# Mutating a two-helix minibinder against a Eubacteriales PRD domain-containing protein

The binder covers a mostly helical surface of a PRD domain-containing protein from Eubacteriales. Methionines and other nonpolar side chains lie among acidic and polar groups, with a loop along one side. No experimental measurements are involved: all structures and binding effects are computed predictions.

Target sequence: MKYLNKILETNEITPDMREKAERLYLEAKSRAENLPLTFGEDAQLMLSNHLMALIKRVLEGKLIDPMEEEMLSEISEKAWEYADIIAGPLFVEAGIEKDRTELFLVGTHAEMAMAAEAAR

Starting binder: MLSRKTLLKQFQKLAEILIARYRRARRRAKSEEEEERLARSVREAMSYLDEEFRNVLEIVEEEEEEQ

A model of the two together, with the target as the first chain:
Amino acid sequence: MKYLNKILETNEITPDMREKAERLYLEAKSRAENLPLTFGEDAQLMLSNHLMALIKRVLEGKLIDPMEEEMLSEISEKAWEYADIIAGPLFVEAGIEKDRTELFLVGTHAEMAMAAEAAR
Amino acid sequence: MLSRKTLLKQFQKLAEILIARYRRARRRAKSEEEEERLARSVREAMSYLDEEFRNVLEIVEEEEEEQ
């Protein structure tokens, strides 16, 4: 939880949503930490900030505009699986359909971590 | 160890992933219109990545100042 307060501040989480955003963030972080995939310290911070931004978009009901499906289909099946584990529950808890554009962006973080593991 | 230099490397790796995925999709594009939509998609994704990188950099710089 080293950067939690700073991540909340820089993503401009309002007081009325702070408790819920923090809970969702900690749950998503736990799912990422339980993966058989290692994120280096810098990658963890990048992912953590992305997750808070995503949580804010979900809570506000203002997801990113859909990107072209042909681009979204270019991340690996394993990256989709990791993204679904990390962030899929955010959509389910909100009662909305899992957004492919938002999952794709989480998946790019997973692909970066997968590439870093392969390079070791 | 978090630093401006190592964070820039993470940003560059994510940007490279986005660009590589865009290039793969562009090779299969069947019209100029599809190429334009793909370019818009990658441009938007890069804009979000850039904003998020600035947020993270601010966090690291604030931590350095507090020490």
């Amino acid at each position: 939880m080293k950067y939690l307060n700073k991540i909340l501040e820089t993503n401009e989480i309002t007081p009325d949503m702070r408790e819920k955003a923090e809970r969702l963030y900690l749950e998503a972080k736990s799912r990422a930490e339980n993966l058989p995939l290692t994120f280096g310290e810098d990658a963890q911070l990048m992912l953590s900030n992305h997750l808070m931004a995503l949580i804010k978009r979900v809570l506000e009901g203002k997801l990113i505009d859909p990107m072209e499906e042909e681009m979204l289909s270019e991340i690996s099946e394993k990256a989709w699986e990791y993204a679904d584990i990390i962030a899929g529950p955010l959509f389910v808890e909100a009662g909305i359909e899992k957004d492919r554009t938002e999952l794709f962006l989480v998946g790019t973080h997973a692909e970066m971590a997968m590439a870093a593991e392969a390079a070791r | 160890m978090l630093s401006r230099k190592t964070l820039l490397k993470q940003f560059q790796k994510l940007a490279e992933i986005l660009i590589a995925r865009y290039r793969r999709a562009r090779r299969r594009a069947k019209s100029e219109e599809e190429e334009e939509r793909l370019a818009r998609s990658v441009r938007e994704a890069m804009s979000y990545l850039d904003e998020e990188f600035r947020n993270v950099l601010e966090i690291v710089e604030e931590e350095e100042e507090e020490q």

Each candidate mutates the parent sequence, meaning the best binder so far. Residues belong to the binder unless marked as the target's.

## 1. Q10D/Y48F/L49H/I59F

In the parent sequence, Q10 touches target D42, Y48 meets target I64, L49 grazes target M46, and I59 rests against target Y3, K6, I7 and T10. The predicted effect is strongly negative.

D10 puts a negative charge beside target D42, H49 hydrogen-bonds to target T108, and F59 trades target Y3 for L45, while F48 keeps its partner. Repulsion and added bulk at 59 are plausible costs.

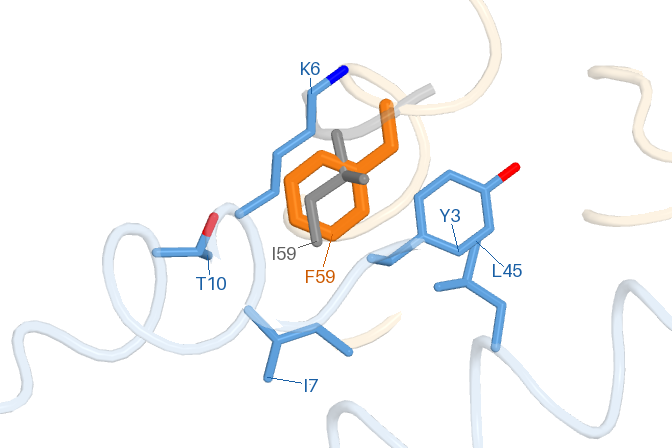
I59F beside target Y3, K6, I7 and T10, with the old side chain gray, the new orange and target residues blue. In every panel, a dashed line is a polar contact in that particular model; a bond that most other predictions lack is treated as absent in the text.

## 2. L38D/E66P

On helix 2, L38 lies against target E68 and M71, and E66 forms a salt bridge with target K6. The predicted effect is strongly negative, and the binder cannot be placed reliably. Aspartate may be repelled by the acidic loop, and proline may fray the helix end.

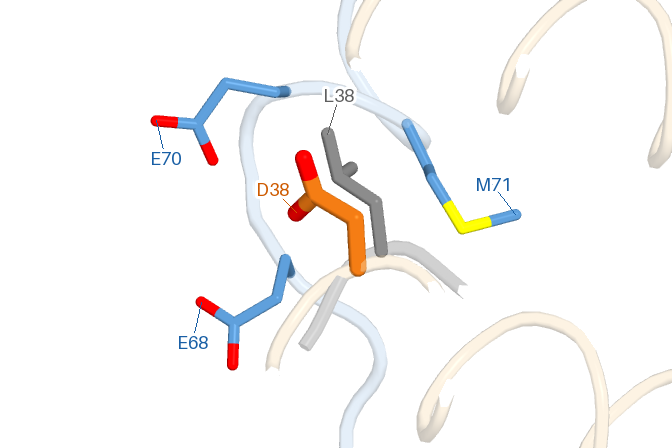
L38D with target E68, E70 and M71.

## 3. Y48F/V56F

Y48 contacts target I64, while V56 nestles among target L45, M46 and N49. This pair has a strongly negative predicted effect. No dependable complex emerges, though a phenyl ring could be too large for the space valine fills.

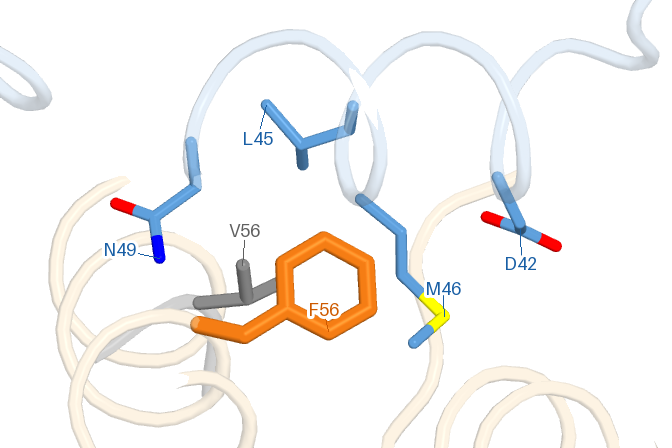
V56F with target L45, M46 and N49.

## 4. R24H/L38Q

R24, on helix 1, leans on target E74, and L38 on target E68 and M71. The predicted effect is negative by a wide margin.

H24 and Q38 hydrogen-bond to target E74 and E70, respectively, but Q38 leaves target M71 and R28 loses its salt bridge. The new polar contacts apparently do not repay such losses.

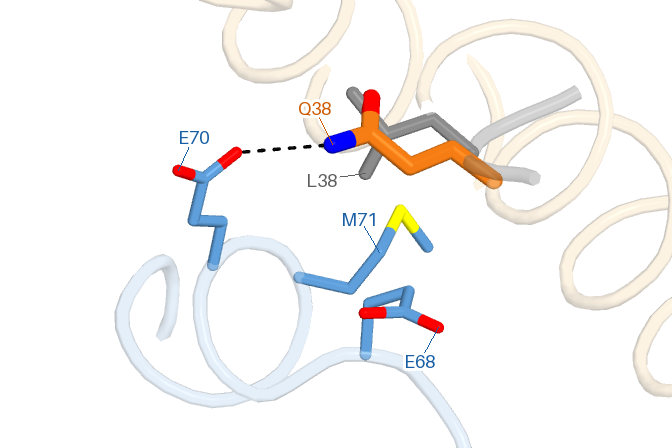
L38Q with target E68, E70 and M71.

## 5. L38F/E44D/E52L/E66I

L38 covers target E68 and M71, E44 sits near target D65, E52 hydrogen-bonds to target H50, and E66 pairs with target K6. Together the mutations have a strongly negative predicted effect.

L52 still touches target H50 but cannot hydrogen-bond to it, F38 misses target M71, and D44 and I66 find no lasting partner. The lost polar bonds may contribute.

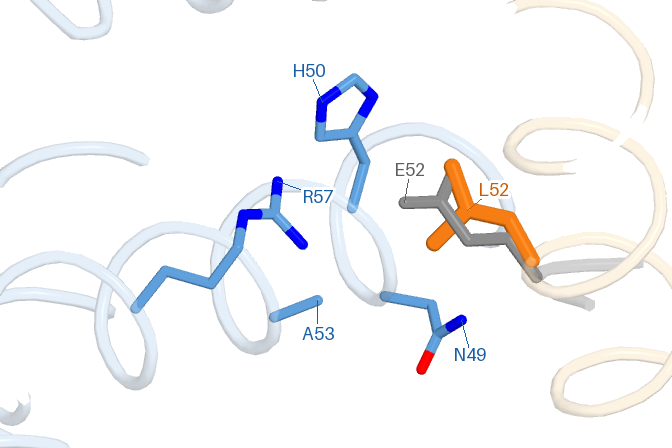
E52L with target N49, H50 and R57.

## 6. R21E/R28G/E34P/L38R

R21 and R28 form salt bridges with target E111 and E74, respectively. E34 lies near target E70, and L38 against target E68 and M71. The predicted effect is strongly negative, leaving the binding geometry uncertain. Removing both arginines from an acidic patch may hurt, and glycine and proline tend to destabilize helices.

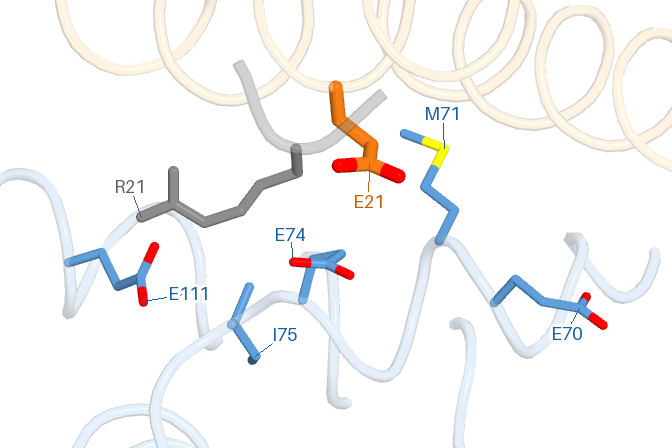
R21E overlaid on the parent's pose, with target M71, E74 and E111.

## 7. L2P/E63V

L2, in the N-terminal loop, touches target Y3, E41, D42 and L45. E63, late in helix 2, touches target Y3 and pairs with target K6. The predicted effect is positive, and this candidate becomes the parent sequence.

P2 retains target E41 and L45, while V63 settles against target K2, Y3 and K6. A stiffer terminus or the nonpolar packing could be responsible.

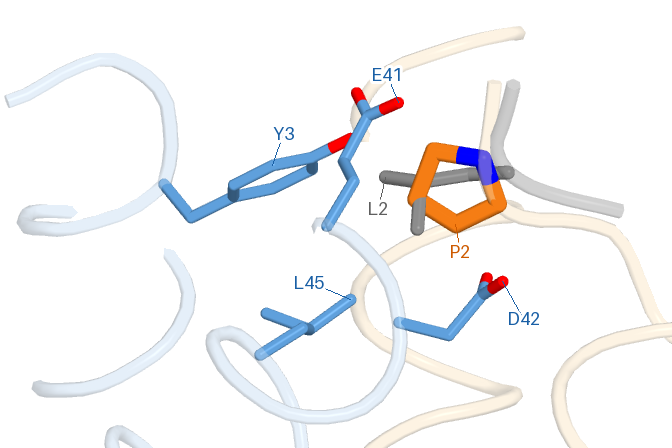
L2P with target Y3, E41, D42 and L45.

## 8. Q10Y/A25H/R37Y/V63L

Q10 contacts target D42, A43 and M112, and A25 meets target E70 and M71. R37 pairs with target E68, while V63 touches target K2, Y3 and K6. The predicted effect is large and negative.

Y10 adds a hydrogen bond to target H109, but L14 loses contact with that histidine. Y37 gives up the salt bridge, H25 loses target M71, and L63 loses target K2. The larger rings may displace useful neighbors.

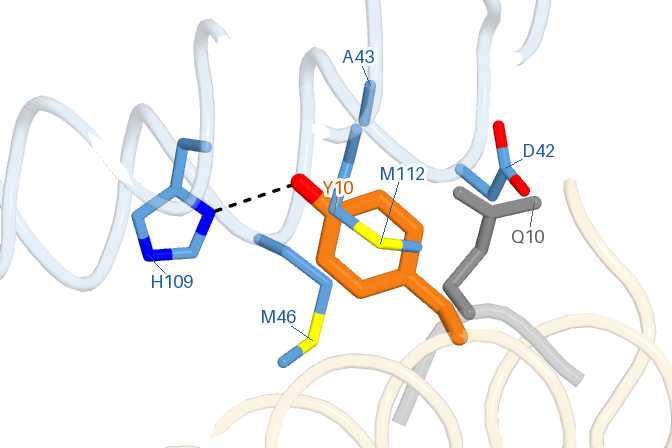
Q10Y with target D42, M46, H109 and M112.

## 9. L14Y/S41H/E44T/E62R

L14, on helix 1, sits against target T108, H109 and M112, and S41 hydrogen-bonds to the backbone of target E68. E44 touches target M67, and E62 pairs with target K6. A strongly negative effect is predicted.

Y14 and H41 add hydrogen bonds to the target backbone, R62 pairs with target E9, and T44 disengages. These contacts do not readily explain the drop, though crowding is possible.

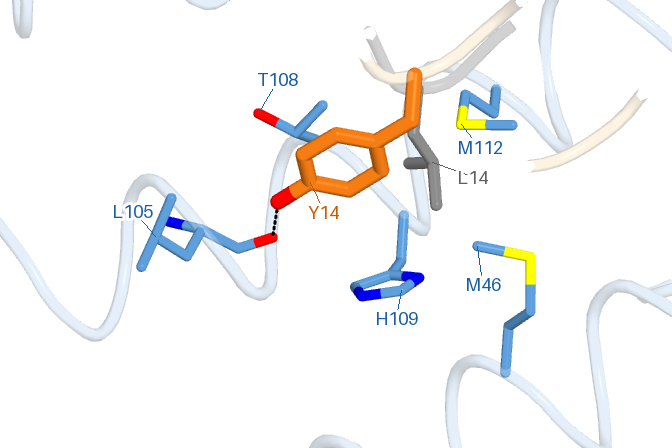
L14Y with target L105, T108, H109 and M112.

## 10. L7I/F11Y/R21I/E52D

L7 touches target D42 and M46, while F11 has no consistent partner. R21 lies along target E74, I75 and F104 and pairs with target E111, and E52 bonds to target H50. The predicted effect is positive, so all four mutations join the parent sequence.

I21 gives up the salt bridge and fits against target M71, E74, I75 and F104. D52 keeps the histidine bond, I7 keeps its partners, and Y11 stays unengaged. Isoleucine may suit this largely nonpolar patch, but its contribution is not isolated.

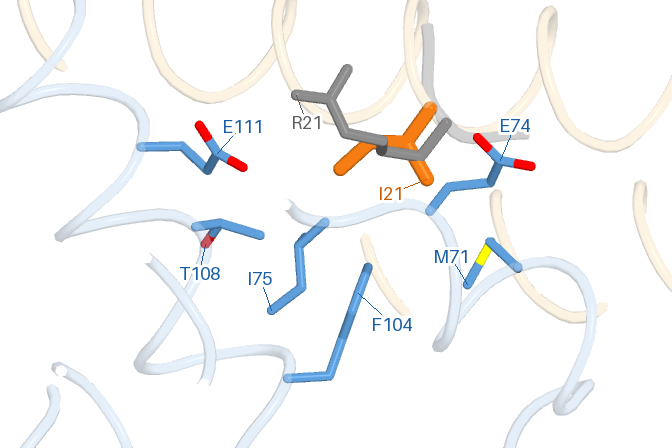
R21I with target M71, E74, I75, F104 and E111.

## 11. L8R/I17L/D52E/N55Q

L8 makes no lasting contact, and I17 touches target T108, E111 and M112. D52 and N55 hydrogen-bond to target H50 and N11, respectively. The predicted effect is neutral, and the parent sequence stays.

R8 remains free, L17 loses target E111, E52 holds target H50, and Q55 bonds to target T10 and N49. Similar chemistry at the contacting positions probably explains the tolerance.

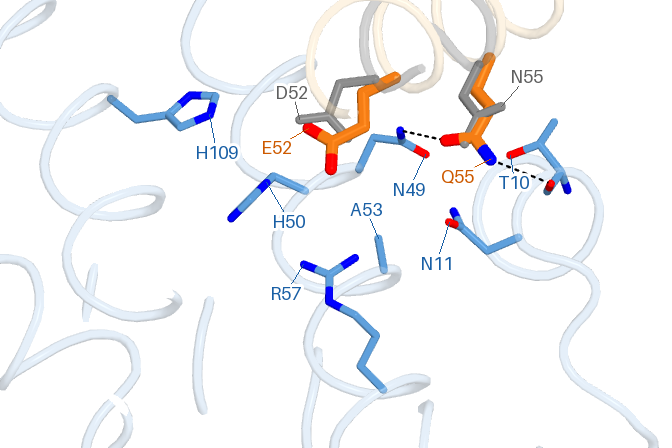
D52E/N55Q with target T10, N11, N49 and H50.

## 12. E34L/R37Q

E34 sits near the like-charged target E70, while R37 forms a salt bridge with target E68. Predicted binding is essentially unchanged. L34 and Q37 rest against those same partners, so relief of repulsion may offset the lost bridge.

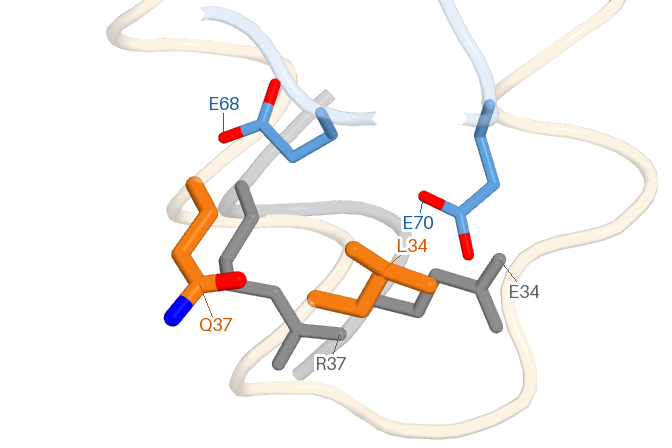
E34L/R37Q with target E68 and E70.

## 13. K13S/E34L/R37Q/L38Y

K13 touches target M112, while E34, R37 and L38 face the stretch containing target E68, E70 and M71. The predicted effect is again neutral.

S13 keeps its contact, and L34 and Q37 largely withdraw. Y38 retains all of leucine's partners, including target M71, which Q38 and F38 miss. That may be why it is tolerated.

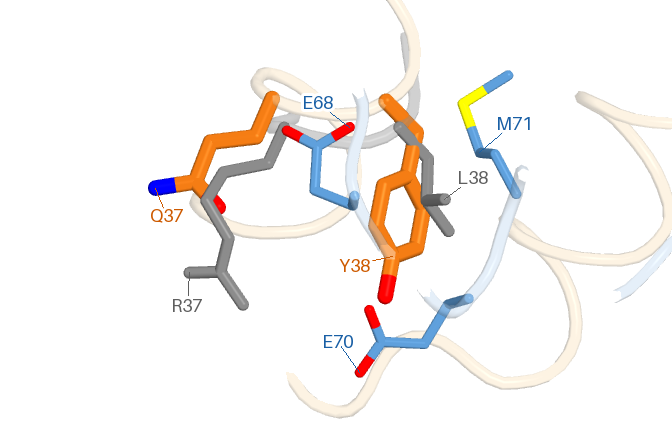
L38Y/R37Q with target E68, E70 and M71.

## 14. M1P/I21K

The M1 backbone bonds to target E41, and I21 contacts target M71, E74, I75 and F104. This candidate has a neutral predicted effect.

P1 only brushes the target. K21 preserves the packing, presumably through its hydrocarbon stem, and restores the bridge to target E111. L38 loses target M71 here, so that particular contact seems dispensable in some settings.

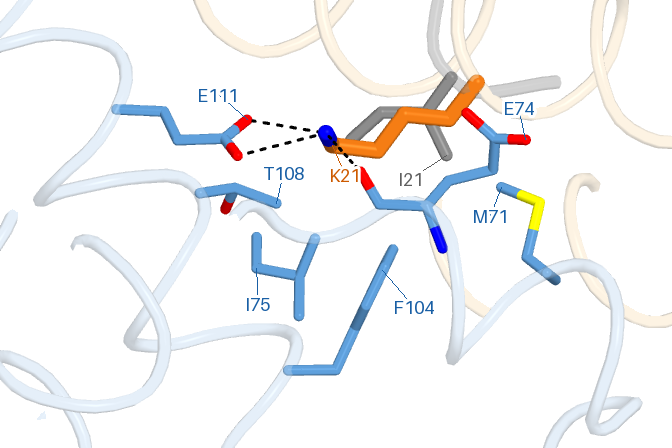
I21K with target M71, E74, I75, F104 and E111.

## 15. P2K/L14S/L18W/I59Y

P2 touches target E41 and L45, and L14 meets target T108, H109 and M112. L18 rests on target F104, and I59 on target Y3, K6, I7 and T10. The predicted effect is strongly negative.

K2 gains a salt bridge and W18 spreads further, but S14 nearly leaves the surface and Y59 slides off target I7 and T10. Lost nonpolar packing likely outweighs the gains.

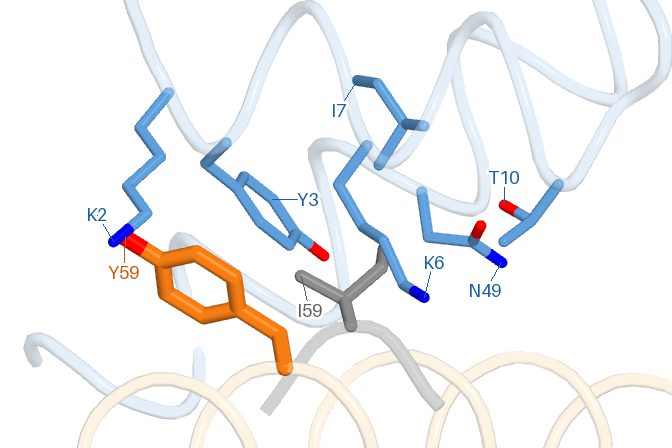
I59Y with target K2, Y3, K6, I7 and T10.

## 16. L14I/I17F/I59R/V60I

L14 and I17 share target T108 and M112, I59 lies on the target's first helix, and V60 grazes target L45. Here the predicted effect is negative.

I14 keeps only target M112, F17 adds target I75, and I60 disengages. R59 bonds to the backbone of target L45 but loses target Y3 and T10. Poorer fit at 14 and 59 is a plausible cause.

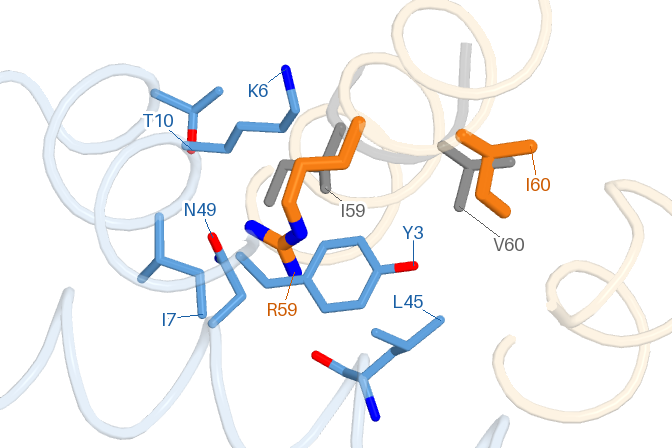
I59R/V60I with target Y3, K6, I7, T10 and L45.

## 17. E34V/I59V

E34 neighbors target E70, and I59 contacts target Y3, K6, I7 and T10. The predicted effect is neutral. V34 only skims the target, while V59 keeps all of isoleucine's partners, suggesting that a smaller branched side chain suffices.

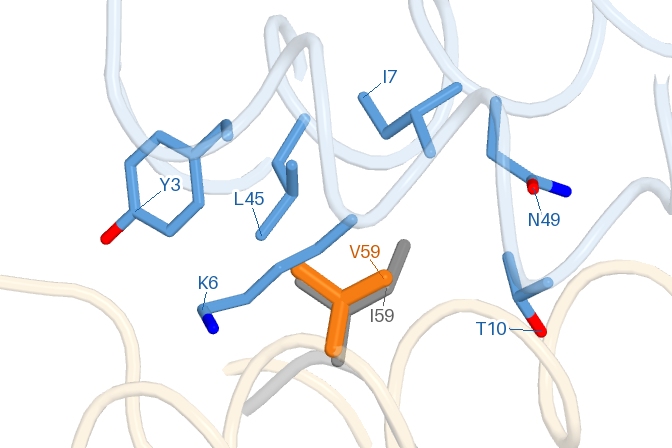
I59V with target Y3, K6, I7 and T10.

## What the predictions favor

The best design is candidate 10, which carries L2P/L7I/F11Y/R21I/E52D/E63V. It improves on the start in predicted binding, and its interface is modelled with confidence.

Final binder: MPSRKTILKQYQKLAEILIAIYRRARRRAKSEEEEERLARSVREAMSYLDEDFRNVLEIVEEVEEEQ

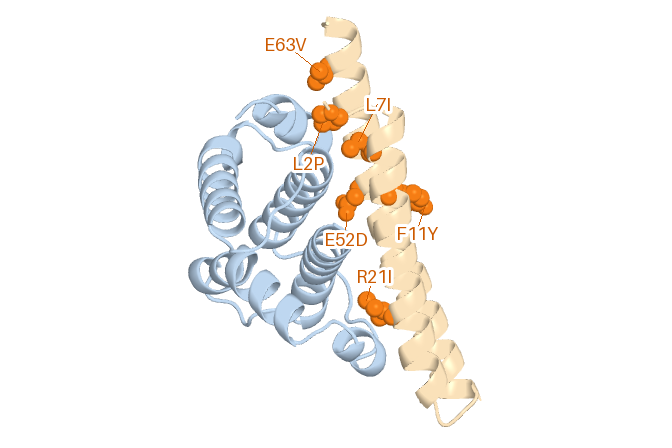
The final complex, with the target pale blue, the binder pale orange and mutated side chains as orange spheres.

Because the mutations come in groups, preferences at single positions are inferences. On helix 1, the predictions favor L14 and an aliphatic residue at 17 against target T108 and M112. Position 21 suits isoleucine or lysine, whose hydrocarbon reaches target M71, I75 and F104, while R24 and R28 complement target E74.

On helix 2, they favor leucine or tyrosine at 38, a small serine at 41, an acidic residue at 52 for target H50, and compact branched side chains at 56, 59 and 63. Positions 34 and 37 tolerate some change.

Candidates fare worse in the predictions with acids at 10, 21 or 38, aromatic rings at 10, 56 or 59, replacements for L14, or proline and glycine within the helices. Extra hydrogen bonds do not appear to compensate for disturbed packing.